The target is a beta/gamma crystallin 'Greek key' domain-containing protein from Micromonosporaceae: MRTILAKTTLILAGTAALIGLGATGASAAPTAQAAVADSPLTLGEHQSLSGSTWDYRSTNRAINPEDEASSAYNHSSVAWVLYQHDNFEGRRYCLKPGQRISNLHDSRWDFGDKISSVQRLGVTSCNGYPTF

The starting binder is a nanobody, numbered sequentially along its chain: DVQLVESGGGLVQAGGSLGLSCAASGTISNIYRMGWYRQAPGKQREMVATSFSGLIPIYADSAKGRFTISRDNAKNTVYLQMNSLKPEDTAVYYCNYAIRTTSNRSDAYWGQGTQVTVSS

Folding the sequences together gives this model.
């Protein structure tokens, strides 16, 4: 009854897998994959990421191009703050892990074509920054 | 030149299912994103589902639970399985690929679109 569930799922997979893999695991370590798994913040030229896009994986005080983004998606596991001006100045909004904004021009934010710097917070919480 | 060709569109009754596919001409590498967008008469083009290399796919709220995006990287082909179709799903469906041009930039390419019509 417990069932199995998929426990399986195991989820654990991670665990089960680790078991005997020493061979490659020793040299390529699962940790390396986890480190590479931190995904980017993506800013898109058009709504819903439909045009050209740019990925950011670290804080950037002067993105290039600036003032082009009409959409954003935070693929990463941490929060990012998007700022109106270079060097983290001006209006700002925090984008939570996994959150996407299909249209930054929405009147709720009016932030399309305004983003000039981006800050990776390194934690999942927006830490009191304004959110979308 | 990169050319994308959608197929699988057509007329289907409400509640039915339809599978779309989109293939790129020739051999193309570095495809980062493969997505499906749609445009209904009188509406703006909207994202339906997007697959990123190595990441969990994204779905529009209207598609969650009914549509499934998948990709075959060896064939540079993306698929959209659409189940439980509604008349509101009637639209021209476009595929959109993003091909990585630098370490952080990708550029988009569009197909010509395929019509999906869901009759009530």
């Amino acid at each position: 009854m417990r069932t199995i569930l998929a426990k399986t799922t195991l989820i654990l997979a991670g665990t089960a897998a680790l078991i005997g893999l020493g061979a490659t695991g020793a040299s390529a370590a699962p940790t390396a994959q986890a480190a590479v798994a931190d995904s980017p913040l993506t800013l898109g030229e058009h709504q819903s990421l439909s045009g050209s896009t740019w990925d950011y994986r670290s804080t950037n005080r002067a993105i290039n191009p600036e003032d082009e983004a009409s959409s954003a998606y935070n693929h990463s596991s941490v929060a990012w703050v998007l700022y109106q001006h270079d060097n983290f100045e001006g209006r700002r909004y925090c984008l939570k892990p996994g959150q996407r904004i299909s249209n930054l021009h929405d009147s709720r934010w009016d932030f399309g074509d305004k983003i000039s710097s981006v800050q990776r917070l390194g934690v999942t919480s927006c830490n009191g920054y304004p959110t979308f | 030149d990169v050319q994308l060709v959608e197929s699988g569109g057509g007329l289907v009754q409400a509640g039915g299912s339809l599978g779309l596919s989109c293939a790129a001409s020739g051999t193309i590498s570095n495809i980062y994103r493969m997505g499906w967008y749609r445009q209904a008469p009188g509406k703006q083009r909207e994202m339906v589902a997007t697959s990123f290399s190595g990441l969990i796919p994204i779905y529009a709220d209207s598609a969650k639970g009914r549509f499934t995006i998948s990709r075959d990287n060896a064939k540079n082909t993306v698929y959209l399985q659409m189940n439980s179709l509604k008349p509101e799903d009637t639209a021209v469906y476009y595929c959109n690929y993003a091909i990585r041009t630098t370490s952080n930039r990708s550029d988009a390419y569009w197909g010509q679109g395929t019509q999906v019509t869901v009759s009530s």

The site centers on the target's strand from Ser52 to Tyr56 and the preceding loop, Ser48 to Gly51. Its Ser39, Pro40, Tyr73, His75 and Arg100 form a neighboring patch. The binder's CDR3 runs along the strand, CDR1 and framework residues meet the loop, and CDR2 faces the patch. All structures and binding changes here are computed, and none has been confirmed by measurement. Each mutant is compared with the working design, the best one so far.

## Positions 33, 96 and 100

If the binder carried Arg33Lys, Asn96Ser and Arg100Phe, would its binding get stronger? No, it is predicted to weaken greatly.

In the working design, Arg33 hydrogen-bonds to the target's Thr53 and the backbone of Leu49 and Gly51, while Asn96 only grazes that loop. The binder's Arg100 forms a salt bridge with the target's Asp55. Lysine cannot span as many partners as arginine, and phenylalanine has no charge, so either could matter. The mutant has no reliable pose to settle which.

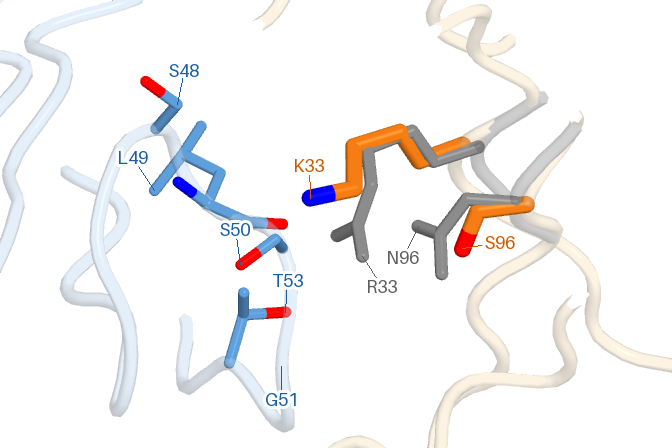
Arg33Lys and Asn96Ser are overlaid on the earlier pose near the target's Ser48 to Gly51 and Thr53, with old side chains gray, new ones orange and target residues blue. Only one of the repeated predictions is pictured each time, with dashes for its possible hydrogen bonds; the discussion ignores those that don't recur across predictions.

## Positions 55 and 100

Will the target be bound less tightly after Leu55Tyr and Arg100Tyr? Yes, far less tightly, by prediction.

The binder's Leu55 rests against the target's Ser39 and His75, where tyrosine may be too bulky. The other tyrosine cannot supply the charge that pairs with the target's Asp55. No dependable pose emerges, and the two effects cannot be separated.

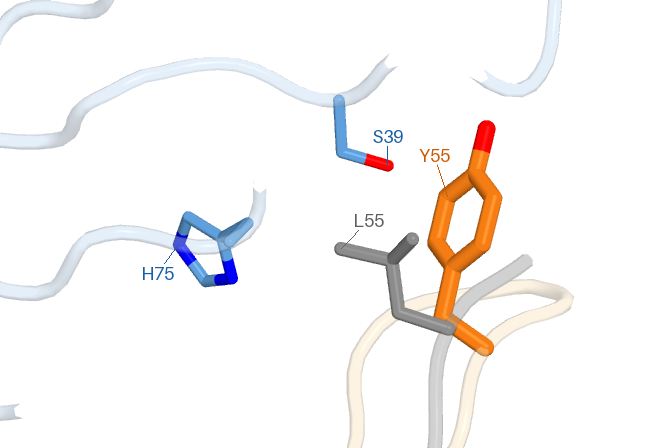
Leu55Tyr is overlaid on the earlier pose beside the target's Ser39 and His75.

## Positions 104, 105 and 106

Following Asn104Asp, Arg105Asn and Ser106Gly, how does the binder compare with the working design? Its predicted binding is much worse.

The original residues follow the target's strand: Asn104 and Ser106 pair backbone to backbone with Asp55 and Thr53, and Arg105 lies against Trp54. The mutant's placement is uncertain, but aspartate could repel Asp55, asparagine offers the tryptophan less surface, and glycine may loosen the chain.

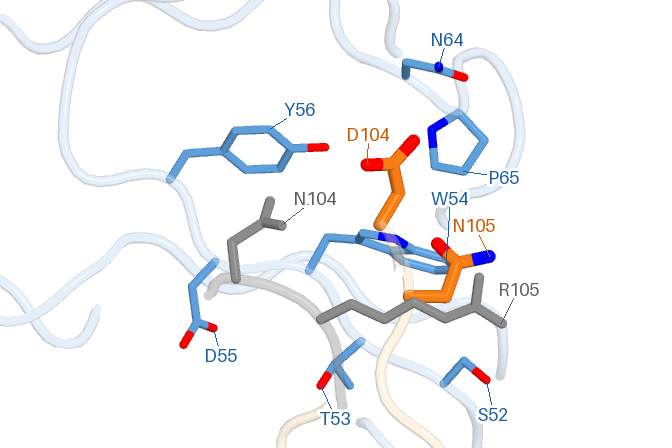
Asn104Asp and Arg105Asn are overlaid on the earlier pose along the target's Ser52 to Tyr56.

## Positions 55 and 104

If the binder carried Leu55Phe and Asn104Asp, would it hold the target more strongly? No, the computed binding weakens.

Besides its backbone pairing, Asn104 uses its side chain to hydrogen-bond to the backbone of the target's Asp55. Aspartate lacks the amide donor and brings a like charge. Phenylalanine also adds bulk near the target's His75, and without a trustworthy pose neither replacement can be singled out.

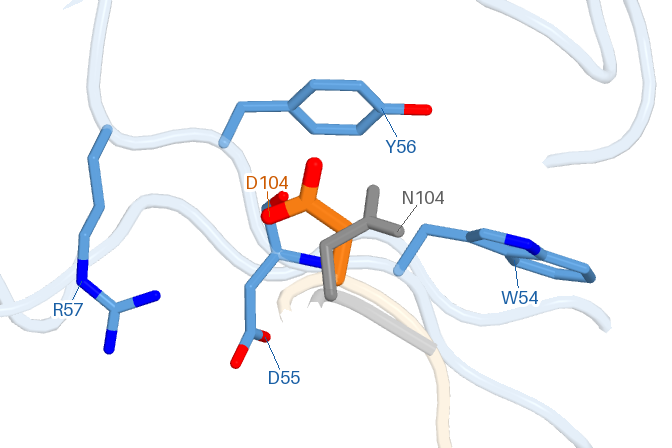
Asn104Asp is overlaid on the earlier pose near the target's Trp54 to Arg57.

## Positions 100, 104 and 108

Will the target be bound less tightly after Arg100Ala, Asn104Ser and Ala108Ser? Yes, the prediction is for looser binding.

Alanine cannot make the salt bridge to the target's Asp55, and serine may be too short to stand in for Asn104. Ala108, which sits against the target's Gly51, gains a polar hydroxyl. Any of these could contribute, and the mutant's pose is unresolved.

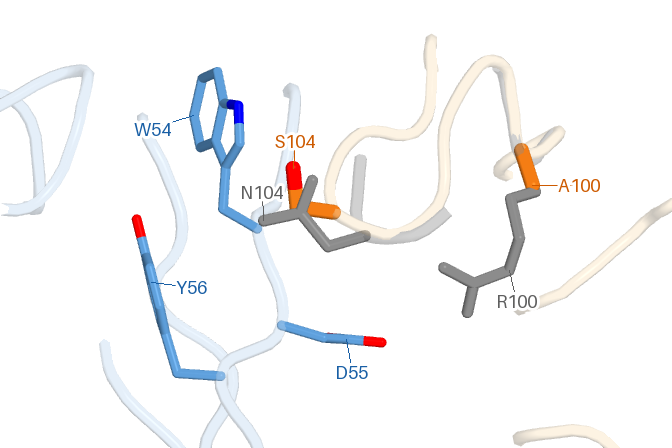
Asn104Ser and Arg100Ala are overlaid on the earlier pose near the target's Trp54, Asp55 and Tyr56.

## Position 58

Following Ile58Lys, how does the binder measure up to the working design? It is modelled to bind much worse.

Ile58 in CDR2 packs against the target's Tyr73 and Arg100. Lysine puts a positive charge beside that arginine and gives up a branched, nonpolar surface. No firm pose is found, but repulsion and poorer packing are plausible causes.

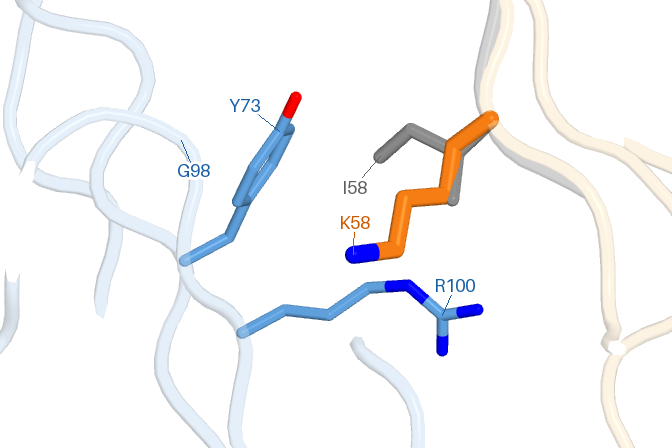
Ile58Lys is overlaid on the earlier pose near the target's Tyr73, Gly98 and Arg100.

## Position 100

If the binder carried Arg100Val alone, would binding strengthen? No, it is expected to weaken instead.

This mutant isolates the binder's arginine, and it too lacks a convincing pose. Valine, like the phenylalanine, tyrosine and alanine tried here, cannot form a salt bridge with the target's Asp55. That suggests the charge helps hold this design in place.

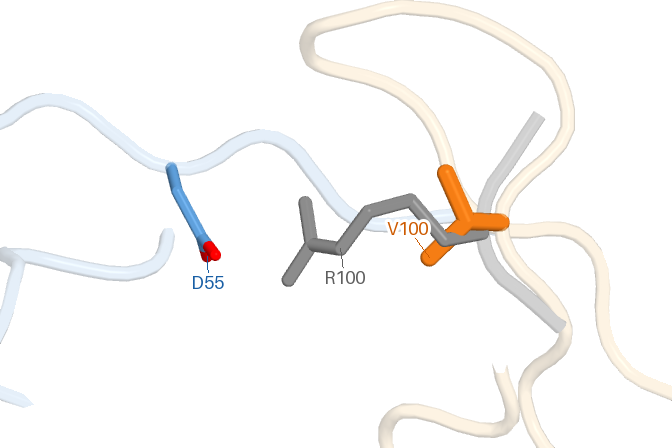
Arg100Val is overlaid on the earlier pose opposite the target's Asp55.

## Positions 104 and 108

Will the target be held less tightly after Asn104Lys and Ala108Thr? Yes, the computed grip is far weaker.

Lysine might seem a good partner for the target's Asp55, but Asn104 bonds to that residue's backbone, a job that may suit a short amide better. Threonine could also crowd the target's Gly51. The pose is too uncertain to distinguish these explanations.

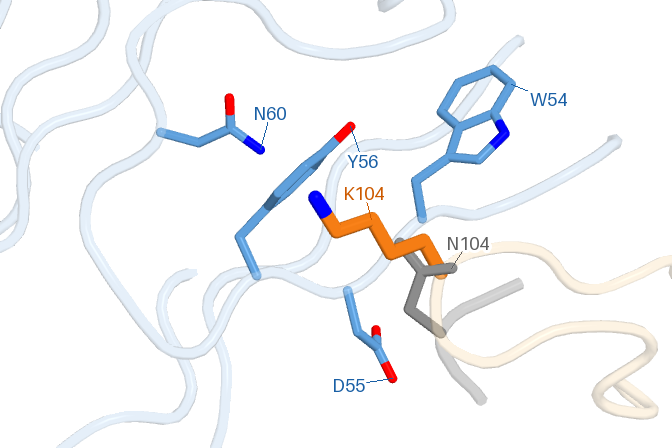
Asn104Lys is shown near the target's Trp54, Asp55, Tyr56 and Asn60.

## Position 52

Following Phe52Pro, how does the binder compare with the working design? It is predicted to bind better.

Phe52 packs against the target's Leu49, Tyr73 and His75, whereas proline makes no lasting contact. The binder's Arg33 also loses its hydrogen bond to the target's Gly51. The contacts therefore do not explain the gain, although proline might favor a useful CDR2 shape. This mutant becomes the working design.

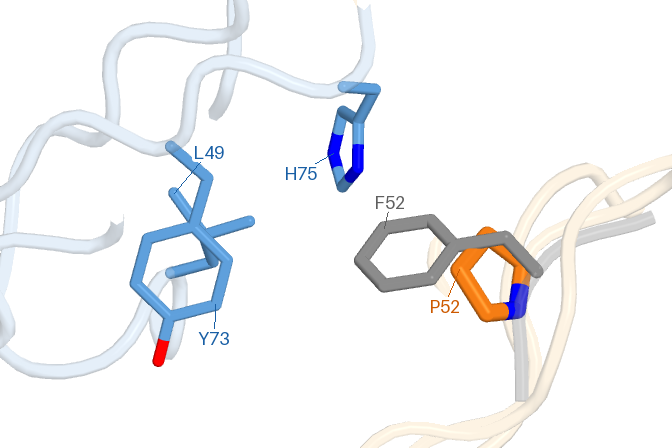
Phe52Pro is shown with the target's Leu49, Tyr73 and His75.

## Position 55

If the binder carried Leu55Val, would its binding get stronger? No, predicted binding stays about the same.

Leu55 now leans on the target's His75, while the shorter valine only brushes Ser39. The binder's Ile58 also loses its packing on the target's Tyr73. In exchange, the binder's Tyr32 and Trp110 gain hydrogen bonds to the target's Asp55 and Ser50 backbone, respectively. These changes may cancel, and leucine stays.

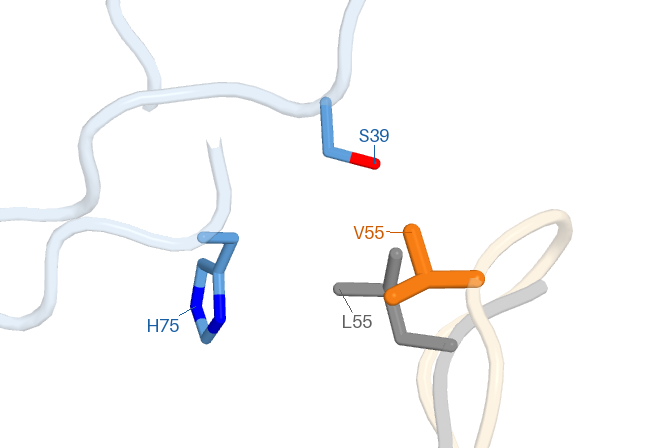
Leu55Val is shown beside the target's Ser39 and His75.

## Positions 104 and 105

Will the target be bound less tightly after Asn104Phe and Arg105Ser? Yes, much less tightly in the model.

Phenylalanine has no side-chain hydrogen bond to offer the target's Asp55, and serine is too small to cover Trp54 as arginine does. The mutant cannot be placed with confidence. Every mutant replacing Asn104 has fared worse, though each has other replacements too.

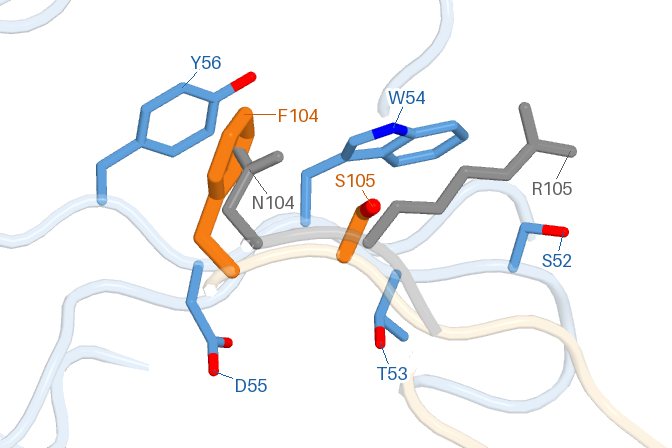
Asn104Phe and Arg105Ser are overlaid on the earlier pose along the target's Ser52 to Tyr56.

## Position 108

Following Ala108Asn, how does the binder stand against the working design? Its expected binding is far worse.

Ala108 fits against the target's Gly51, where the chains come close. With no reliable pose, crowding is only an inference, but it also fits the mutants carrying serine or threonine here, both larger and more polar than alanine.

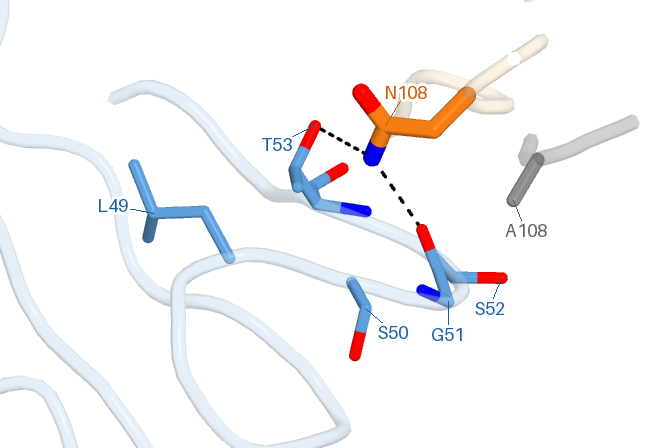
Ala108Asn is shown beside the target's Leu49 to Thr53.

## Positions 32 and 56

If the binder carried Tyr32Asn and Ile56Ser, would its binding get stronger? Yes, it is predicted to get much stronger.

Tyr32 in CDR1 only skims the target's Pro40 and Asp55, whereas asparagine hydrogen-bonds to Asp55. A compact amide is a natural partner for a carboxylate. Neither isoleucine nor serine at position 56 holds a steady contact, so the new bond is an appealing explanation, but the replacements are not tested apart. Both are carried forward.

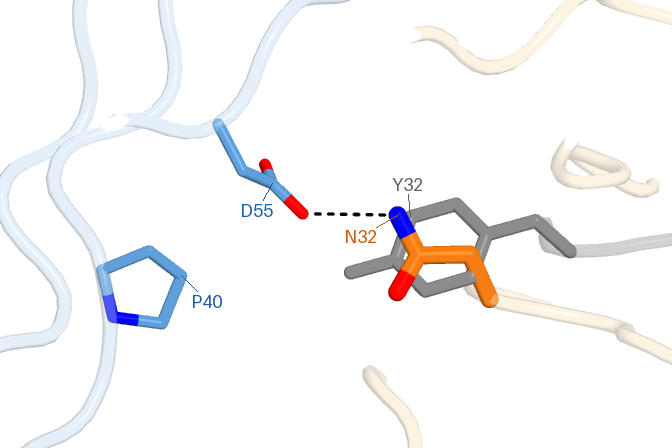
Tyr32Asn is shown with the target's Pro40 and Asp55.

## Position 59

Will the target be bound less tightly after Tyr59Ile? No, about equally tightly, according to the prediction.

The backbone of Tyr59 bonds to the target's Arg100 in the starting design, but by now the two hardly meet. Isoleucine makes no persistent contact, so little seems to be at stake. Tyrosine stays.

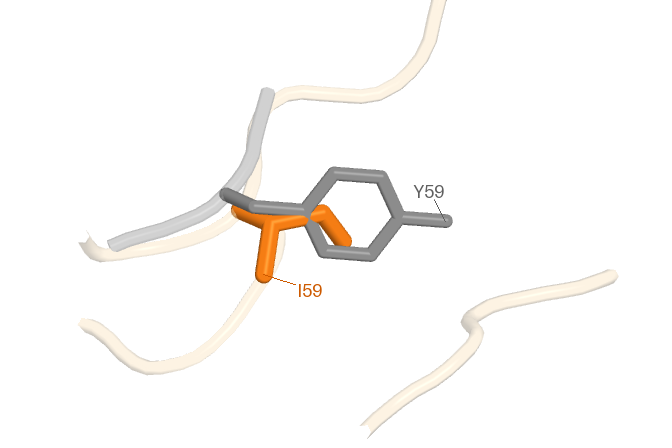
Tyr59Ile is shown, with no target residue close enough to draw.

## Positions 52, 57 and 101

Following Pro52Phe, Pro57Thr and Thr101Val, how does the binder compare with the working design? Its computed binding is better.

The pose shifts. Where Pro52 just grazes the target's His75, the restored phenylalanine packs against Ser39, Pro40 and His75, a different seat from its original one. The framework's Tyr37 and Met47 now pack on the target's Tyr73, and the backbone of its Arg45 bonds to the target's Ser48. Meanwhile Arg33 stops packing on the target's Leu49, and Tyr37 gives up its bond to Ser48 and its packing on Ser50.

Positions 57 and 101 make no steady contact before or after, though they may reshape their loops. Phenylalanine's value seems to depend on its surroundings, and the gain belongs to the three replacements together. All are kept.

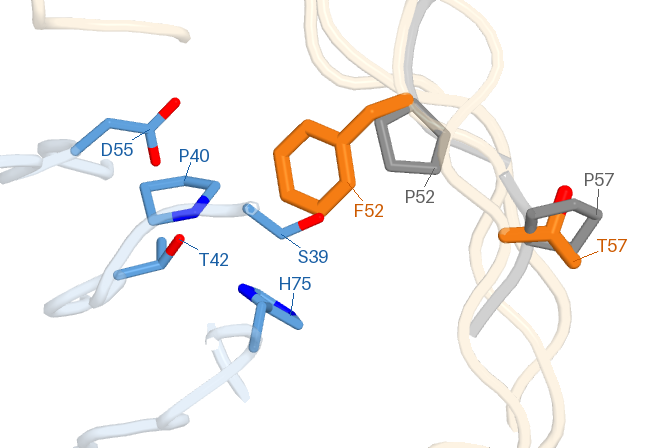
Pro52Phe and Pro57Thr are shown with the old binder overlaid on the new pose, near the target's Ser39, Pro40, Thr42, Asp55 and His75.

## What the target asks of a binder

This last mutant is the best overall, with a confidently modelled interface and far better predicted binding than the start. Its net replacements are Tyr32Asn, Ile56Ser, Pro57Thr and Thr101Val: DVQLVESGGGLVQAGGSLGLSCAASGTISNINRMGWYRQAPGKQREMVATSFSGLSTIYADSAKGRFTISRDNAKNTVYLQMNSLKPEDTAVYYCNYAIRVTSNRSDAYWGQGTQVTVSS

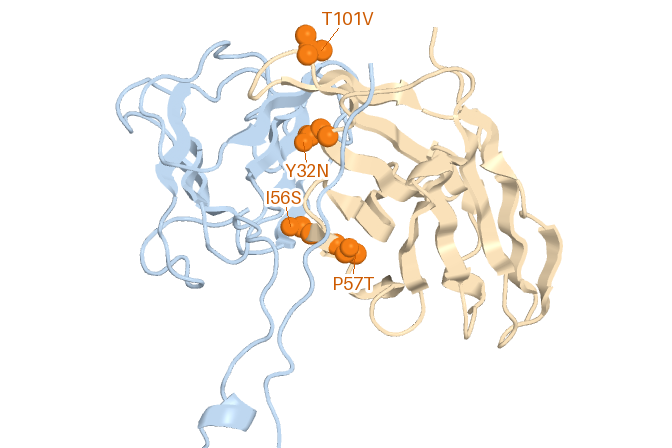
The whole final complex has the target in pale blue, the binder in pale orange and side chains that differ from the start as orange spheres.

The predictions favor a CDR3 whose backbone pairs with the target's Asp55, Thr53 and Gly51 through Asn104, Ser106 and a small Ala108. The long side chain of the binder's Arg105 covers the target's Trp54 and, like Asp107, bonds to Ser52. Polar partners complete this side: Asn32 for the target's Asp55, Arg33 for Thr53 and Trp110 for Ser50.

On the neighboring patch, they favor aromatic and nonpolar surfaces. The binder's Phe52 covers the target's Ser39, Pro40 and His75, Ile58 meets His75, and Tyr37 and Met47 meet Tyr73.

They disfavor lysine at binder position 58, a larger polar residue at 108 and, with less certainty about individual causes, aromatics at 55 or changes to the stretch from 104 to 106. Replacing the binder's Arg100 with an uncharged residue is also disfavored in the starting design, although its salt bridge is not among the final contacts.